# Fitting a nanobody to a helical face of DinB

An aspartate stands on one helix of the putative damage-inducible protein DinB from Dyadobacter, its negative charge close to a tyrosine and a small alanine. This helix, a neighboring one and nearby loops form the site for a nanobody binder. Every structure here, and every gain, loss or tie in binding, is a computational estimate rather than a measurement.

Target sequence: MYQFLALFFLVAFPALAQQPPSDPFIKDELLRWENARNYTLAVVEALPESEFGFKPVAEEMDFSAQIVHLSDNILWLTSKFIAQKPASFSAKDYNGKGKKELIQLVNQTFDYAQASFASFPADKLSEEVDFAGQKMTRRRIFFLINDHLTHHRAQMIVYLRLQGIAPPKYVGW

Starting nanobody: QVQLQESGGGLVQAGGSLRLSCAASGSDTTIRVMGWYRQAPGKQREFVAISIRAFTAYAGSVKGRFTISRDNAKNTVYLQMNSLEPEDTAVYYCNVLHRGREYWGQGTQVTVSA

Computed backbone of the complex, before any changes:
């Protein structure tokens, strides 16, 4: 007669020392903004400098002004709502500058923005601010900065196509 | 593809200094975004410092005491840690963002005794 001892095996899985993630929203923004930087720079690089005065219609900003404007907006929204300190430079000082200087502006703008996003305290993402007479979270400001950049980069992509230039491959992630 | 090698951790008395290093290999270009995070026992990993080209940013708790720097020729980032406090005791992790990917080092222990 074999006695069946039902041994209840308590499988205690050791709590794996999981590396806790950095804040997912900020890390996702840092990854996305590094891609967005490369994408924006590739769009700027693709147009010859002689064509930086191109605009599709009189009512539009020309290509050079698009670069200054998107940079100015990133700096403004970042310095006002996200950054711990203001930028030490102004996009408006690059009005009338050439391709090399405008690439420098884009690089400095993204340096400032990405550093500001990295040091942003994630527990303040739900904090409300006033924008355009409306209360919204700082998280929505991050969405606004992304949306505005995408909006103007897409216009510049159309400028490239009108000049017979194939734009860089899409990277929206 | 990117591999990270951290060094420089150890035991130090309060008020002391340490310098952490993280060498990145396996990249064909200069890595733009390099930084440091830390995790104290029983706490979530937190941001310490980041270097994005010439720009640097710090967590409020380390500002003025820690300095991030880099050697672009070696794709190496450093963290100079001065005026260390027991609250700085943590595993310090190197972090790199490159071509839309995130890479982490294995971590190096920093222990600050009272």
């Amino acid at each position: 007669m074999y006695q069946f001892l039902a041994l209840f095996f308590l499988v205690a899985f050791p709590a794996l020392a999981q590396q806790p993630p950095s804040d997912p929203f900020i890390k996702d923004e840092l990854l996305r903004w590094e891609n967005a930087r490369n994408y924006t720079l590739a769009v700027v690089e693709a147009l010859p400098e002689s064509e930086f005065g191109f605009k599709p219609v009189a009512e539009e900003m020309d290509f050079s002004a698009q670069i200054v404007h998107l940079s100015d907006n990133i700096l403004w929204l970042t310095s006002k709502f996200i950054a711990q300190k203001p930028a030490s430079f102004s996009a408006k000082d690059y009005n009338g500058k050439g391709k090399k200087e405008l690439i420098q502006l884009v690089n400095q703008t993204f340096d400032y923005a990405q550093a500001s996003f990295a040091s942003f305290p994630a527990d303040k993402l739900s904090e409300e601010v006033d924008f355009a007479g409306q209360k919204m979270t700082r998280r929505r400001i991050f969405f606004l900065i992304n949306d505005h950049l995408t909006h103007h980069r897409a216009q510049m992509i159309v400028y490239l196509r009108l000049q017979g230039i194939a734009p860089p491959k899409y990277v929206g992630w | 593809q990117v591999q990270l090698q951290e060094s420089g951790g150890g035991l130090v008395q309060a008020g002391g200094s340490l310098r952490l290093s993280c060498a990145a290999s396996g990249s064909d270009t200069t890595i733009r975004v390099m930084g440091w995070y830390r995790q104290a026992p029983g706490k979530q990993r937190e941001f310490v410092a980041i270097s994005i080209r010439a720009f640097t940013a710090y967590a409020g708790s380390v500002k003025g005491r820690f300095t991030i720097s880099r050697d672009n020729a070696k794709n190496t980032v450093y963290l100079q840690m001065n005026s260390l406090e027991p609250e700085d005791t943590a595993v310090y992790y190197c972090n790199v963002l490159h071509r839309g990917r995130e890479y982490w080092g294995q971590g190096t222990q920093v222990t600050v005794s009272a």

Residues are numbered sequentially along each chain, without an antibody numbering scheme. The aspartate is the target's D111, and the binder's CDR2 loop lies across its helix. Swaps always refer to the binder. Each mutant is made from the best design so far, called the working design, and is compared with it.

## 1. I50L, A57L and N95I

When these swaps enter the starting design, predicted binding is greatly weakened. Originally, CDR2 residues I50 and A57 rest against the target's A118 and A115, while N95 in CDR3 hydrogen-bonds to its K27. Leucine at 57 may crowd a close fit, and isoleucine at 95 cannot make that bond. The mutant has no reliable modelled pose, however, and no swap can be singled out.

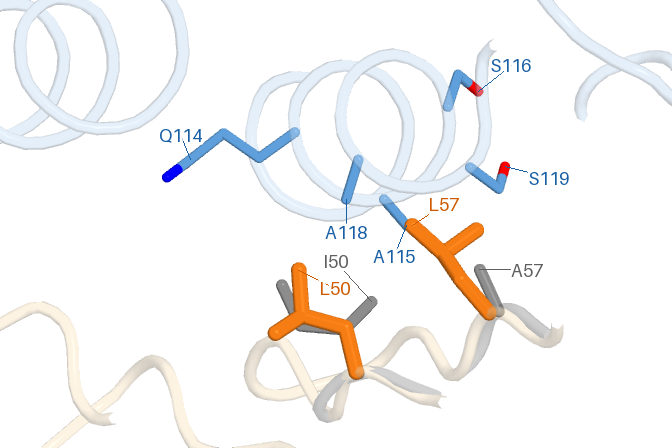
A57L and I50L are overlaid on the earlier pose near A115 and A118, with old side chains gray, new ones orange and target residues blue. Each close-up shows one of several predicted models, with close polar atoms joined by dashes; the text counts only contacts that most of the models share.

## 2. V33G and Y58R

This mutant is predicted to bind far less strongly. V33 in CDR1 only grazes the target's E34 and Q114, and Y58 in CDR2 only grazes its Q84 and S119. Such faint contacts do not explain why the mutant finds no dependable placement.

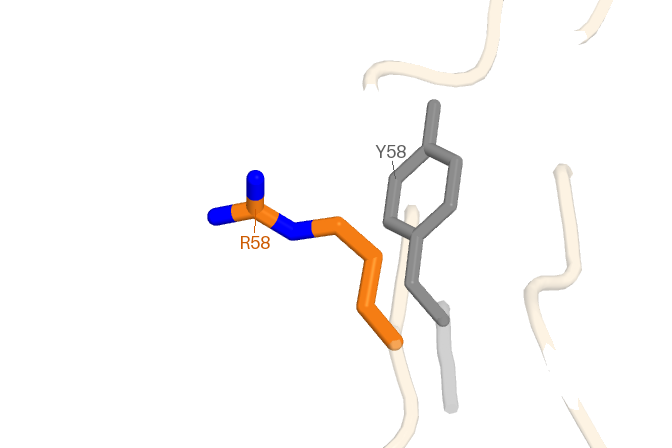
Y58R is shown with no target residue close enough to draw.

## 3. R32E, I52A and R101Y

Predicted binding deteriorates sharply after these swaps, and the pose becomes uncertain. R32 in CDR1 forms a salt bridge with the target's E34 and a hydrogen bond with its N38, so glutamate could turn attraction into repulsion. Alanine removes most of the I52 side chain lying against the target's D111, Q114 and A115. R101 merely brushes the target's L31. The three effects cannot be separated.

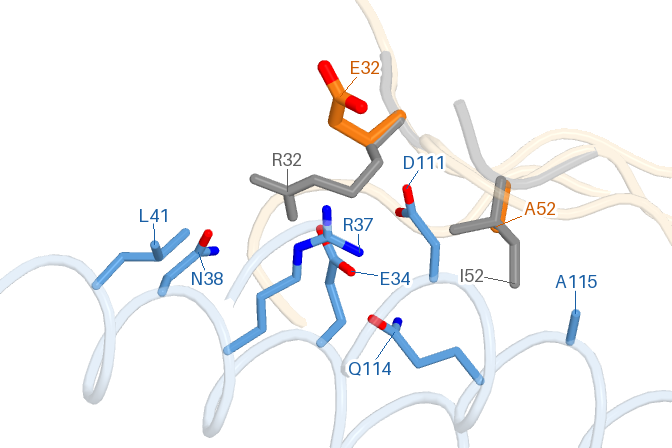
R32E and I52A are overlaid on the earlier pose near target E34, R37, N38, D111, Q114 and A115.

## 4. V33N

With V33N alone, binding is predicted to be much weaker, and no convincing complex emerges. A polar amide replaces a hydrophobic, branched side chain at the edge of the target's E34 and Q114. Valine's light contacts leave the size of the loss unexplained.

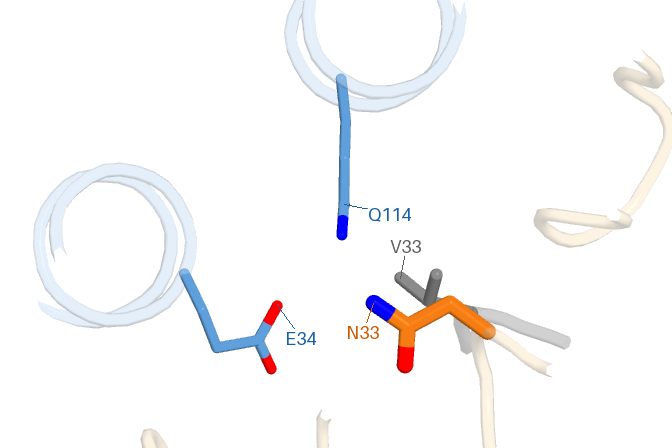
V33N is shown beside target E34 and Q114.

## 5. I52S

The I52S mutant is expected to bind far less strongly, and its position on the target is unresolved. This single swap isolates position 52. Serine is small and polar, and presumably cannot replace the nonpolar surface that isoleucine lays against the target's D111, Q114 and A115.

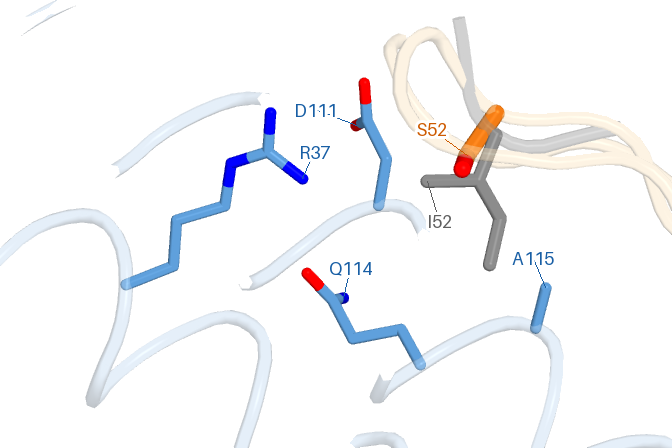
I52S is overlaid on the earlier pose near target D111, Q114 and A115.

## 6. V33R and I52D

Computed binding falls steeply after this pair, again without a trustworthy pose. Aspartate at 52 would put a negative charge beside the target's D111, in place of hydrophobic contact. Arginine at 33 adds bulk and charge where valine scarcely meets the target. Either could contribute.

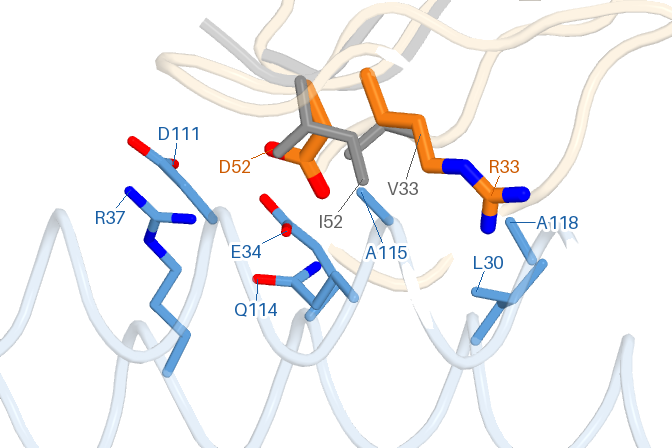
I52D and V33R are overlaid on the earlier pose near target E34, D111, Q114 and A115.

## 7. R32T, A57L and L97F

When these swaps are introduced, predicted binding is greatly weakened, so the starting sequence remains the working design. Threonine cannot reproduce R32's salt bridge to the target's E34. The other swaps enlarge side chains already in contact, A57 with the target's A115 and L97 in CDR3 with its L30 and L31. Crowding is plausible, but there is no firm pose to confirm it.

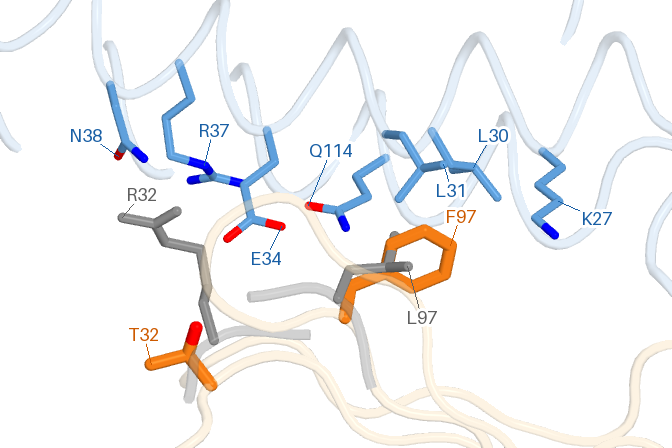
L97F and R32T are shown near target L30, L31, E34, R37 and N38.

## 8. L97I

The L97I mutant is predicted to bind far more strongly, and it becomes the working design. Isoleucine keeps leucine's contacts with the target's L30 and L31 and also reaches its E34. The pose shifts. The binder's R32 gives up its hydrogen bond to the target's N38 but gains one to Q114, along with a salt bridge to D111. The binder's F55 now meets the target's F89. Moving a branch closer to the backbone seems to let the whole interface settle differently.

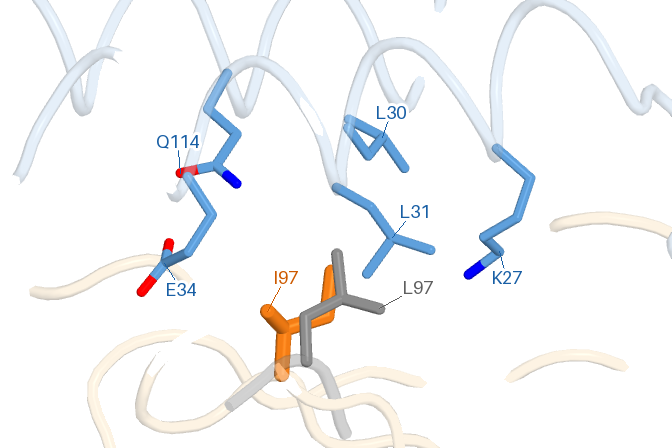
L97I is shown with target L30, L31 and E34.

## 9. A54E and R99Q

Predicted binding improves after these swaps, and both are carried forward. A54 in CDR2 has no lasting target contact, whereas glutamate reaches far enough to hydrogen-bond to the target's Q108. Position 99 in CDR3 only skims the target's E34 with either side chain, and the binder's Y58 loses a backbone hydrogen bond to the target's Q84. The new bond is an attractive explanation, but neither swap is tested alone.

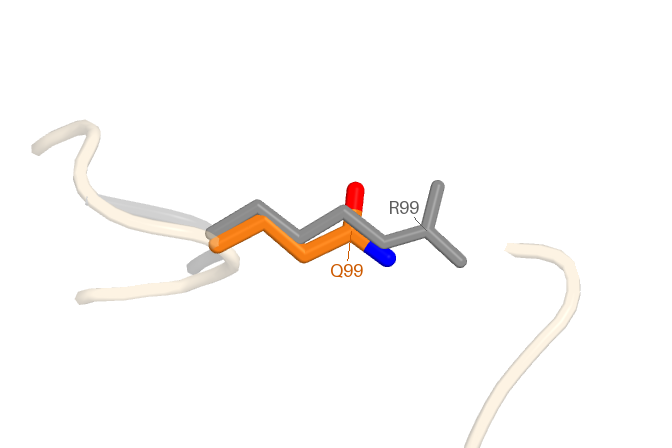
R99Q is shown with no target residue within drawing range.

## 10. E54D and F55Y

When this pair enters the working design, modelled binding is weakened. Aspartate, one methylene shorter than glutamate, loses the hydrogen bond to the target's Q108. Tyrosine at 55 still lies against the target's D111 and Y112 but loses phenylalanine's contacts with F89 and Q108. Shorter reach, the added hydroxyl or both may be responsible.

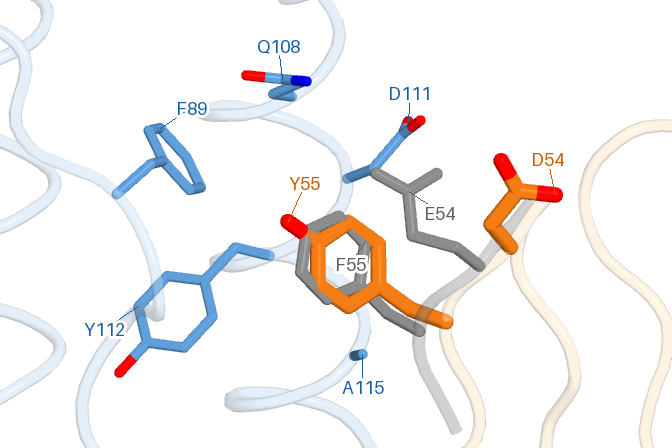
F55Y and E54D are shown near target F89, Q108, D111 and Y112.

## 11. I52N, R53H and I97N

This mutant is expected to bind less strongly. N52 hydrogen-bonds to the target's Q114 and the backbone of D111 but leaves A115. N97 hydrogen-bonds to the backbone of the target's L30 while still touching L31 and E34. H53 loses arginine's salt bridge to D111, and the binder's R32 loses its bridge to E34. The new hydrogen bonds apparently do not repay the lost hydrophobic and ionic contacts.

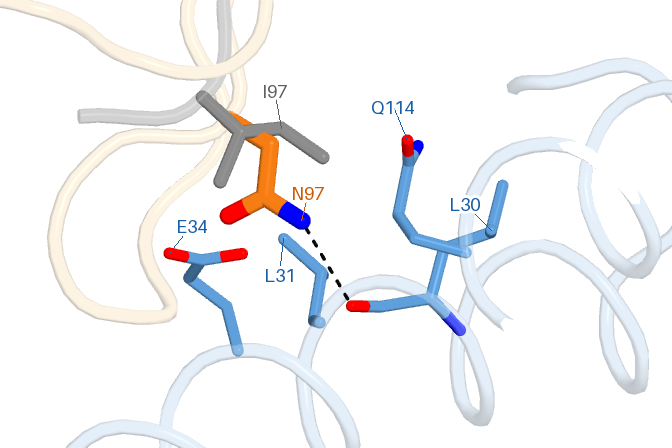
I97N is shown with target L30, L31 and E34.

## 12. T56I

Predicted binding remains comparable after T56I, which is not retained. Neither side chain at this CDR2 position touches the target consistently, so the added hydrophobic surface has no evident partner. Elsewhere, the binder's R45 gains contact with the target's Q19, while its A57 loses contact with A115.

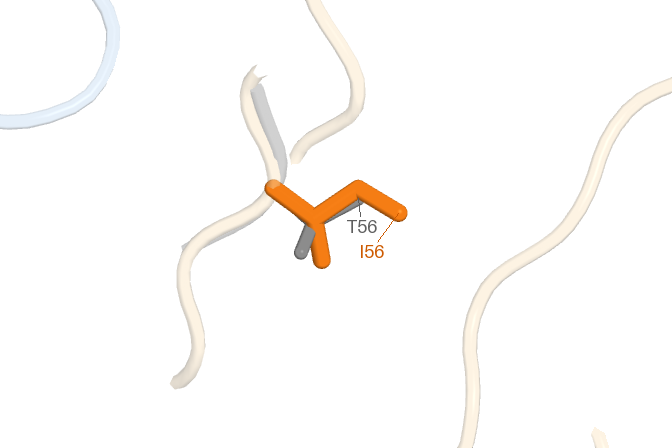
T56I is shown with no target residue near enough to include.

## 13. R32T

Introduced alone, R32T greatly weakens predicted binding. In the working design, arginine forms salt bridges to the target's E34 and D111 and hydrogen-bonds to Q114, despite lying near the target's positive R37. Short, neutral threonine makes no steady contact, and the binder's F55 also parts from the target's Q108. Length, charge or both appear to matter here.

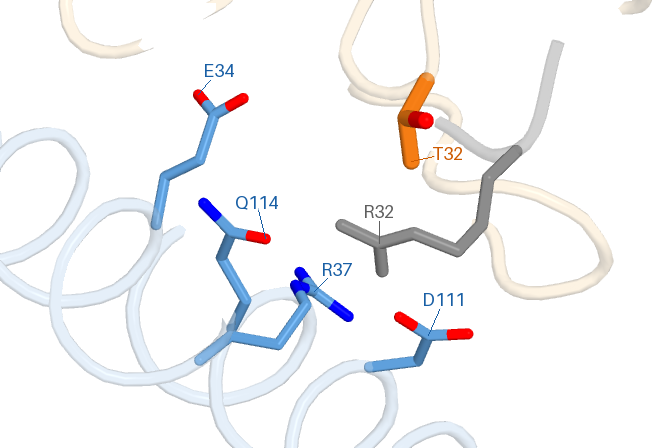
R32T is shown near target E34, R37, D111 and Q114.

## 14. I52V

The I52V mutant is predicted to bind more strongly, and it becomes the working design. Valine is one carbon smaller but still hydrophobic and branched, and it keeps the contacts with the target's D111, Q114 and A115. The binder's E54 moves near the like charge of D111. These contacts do not explain the gain, although a more comfortable fit is possible.

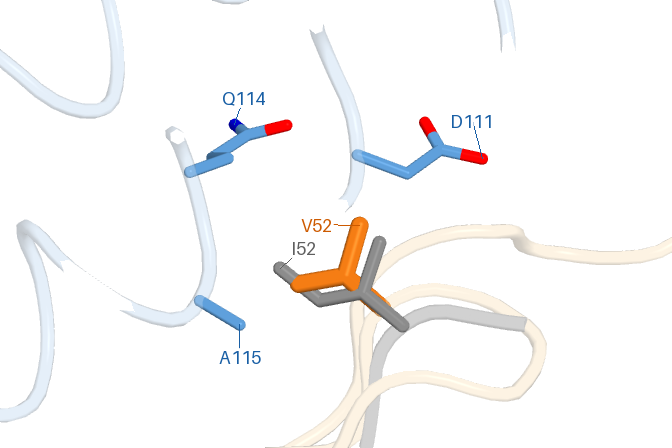
I52V is shown against target D111, Q114 and A115.

## 15. R32K

Computed binding stays about the same after R32K, and arginine is kept. Lysine loses the salt bridges to the target's E34 and D111 and only brushes R37 and N38, while the binder's R53 gains a hydrogen bond to the target's N107. Since lysine is tolerated and threonine is not, a long, positive side chain may matter more than any particular bridge.

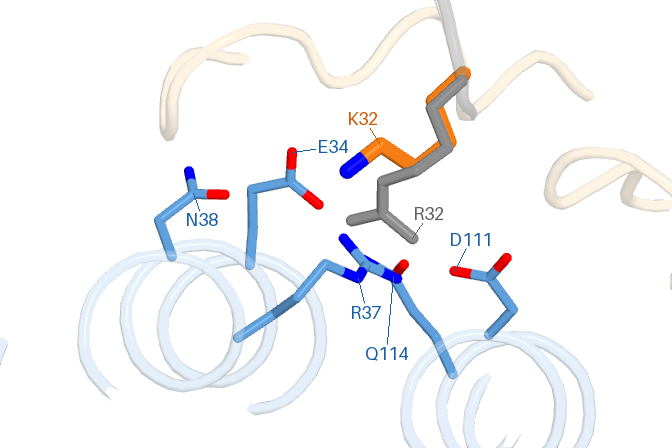
R32K is shown near target E34, R37, N38, D111 and Q114.

## 16. V33N, R53G and E102D

When these swaps are introduced, predicted binding is improved, and all are kept. N33 rests against the target's Q114. G53 gives up the salt bridge to the target's D111 but also removes a positive charge near its R37. D102 in CDR3 retains the salt bridge to the target's K27 and nestles against that side chain. The binder's R32 keeps its bridge to D111 but loses the one to E34, and E54 regains its hydrogen bond to the target's Q108.

No swap can take sole credit. V33N alone is very damaging in the predictions for the starting design, so its effect may depend on the shifted pose or the accompanying swaps.

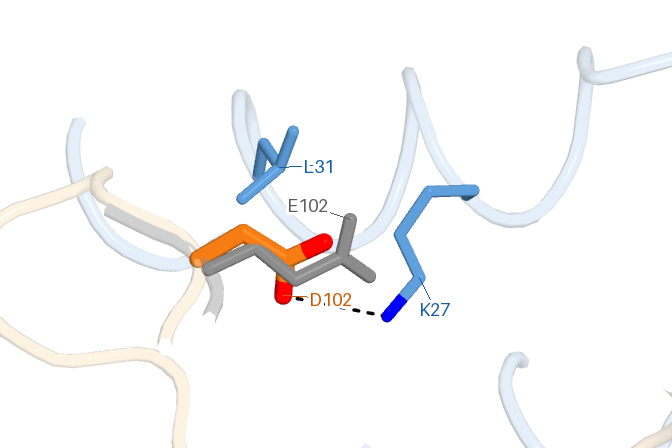
E102D is shown with target K27 and L31.

## The resulting design

The best design overall carries V33N, I52V, R53G, A54E, L97I, R99Q and E102D. It has a confidently modelled interface and is predicted to bind far better than the start.

Final nanobody: QVQLQESGGGLVQAGGSLRLSCAASGSDTTIRNMGWYRQAPGKQREFVAISVGEFTAYAGSVKGRFTISRDNAKNTVYLQMNSLEPEDTAVYYCNVIHQGRDYWGQGTQVTVSA

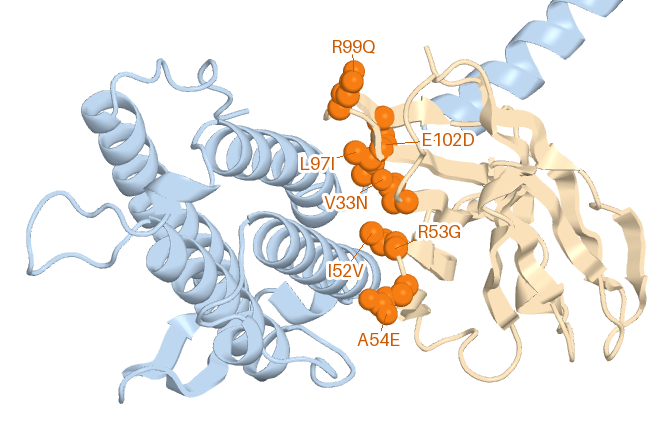
The final complex shows the target in pale blue, the binder in pale orange and the changed side chains as orange spheres.

The predictions favor compact, branched hydrophobic side chains on both helices: isoleucine at binder position 97 against the target's L30, L31 and E34, and valine at 52 against its D111, Q114 and A115. They also favor a long, positive residue at 32, near the target's D111 and E34.

With less certainty, they support phenylalanine at 55 beside the target's F89 and Y112, glutamate at 54 reaching its Q108, and an acidic residue at 102 facing its K27. The binder's F47, I50 and A57 cover the target's A115, A118 and S119, though none is tested alone.

The swaps to avoid, according to the predictions, are small polar residues at 52 and threonine at 32. Mutants with a negative charge at either position, asparagine at 97 or leucine at 57 also fare poorly, though always in combination with other swaps.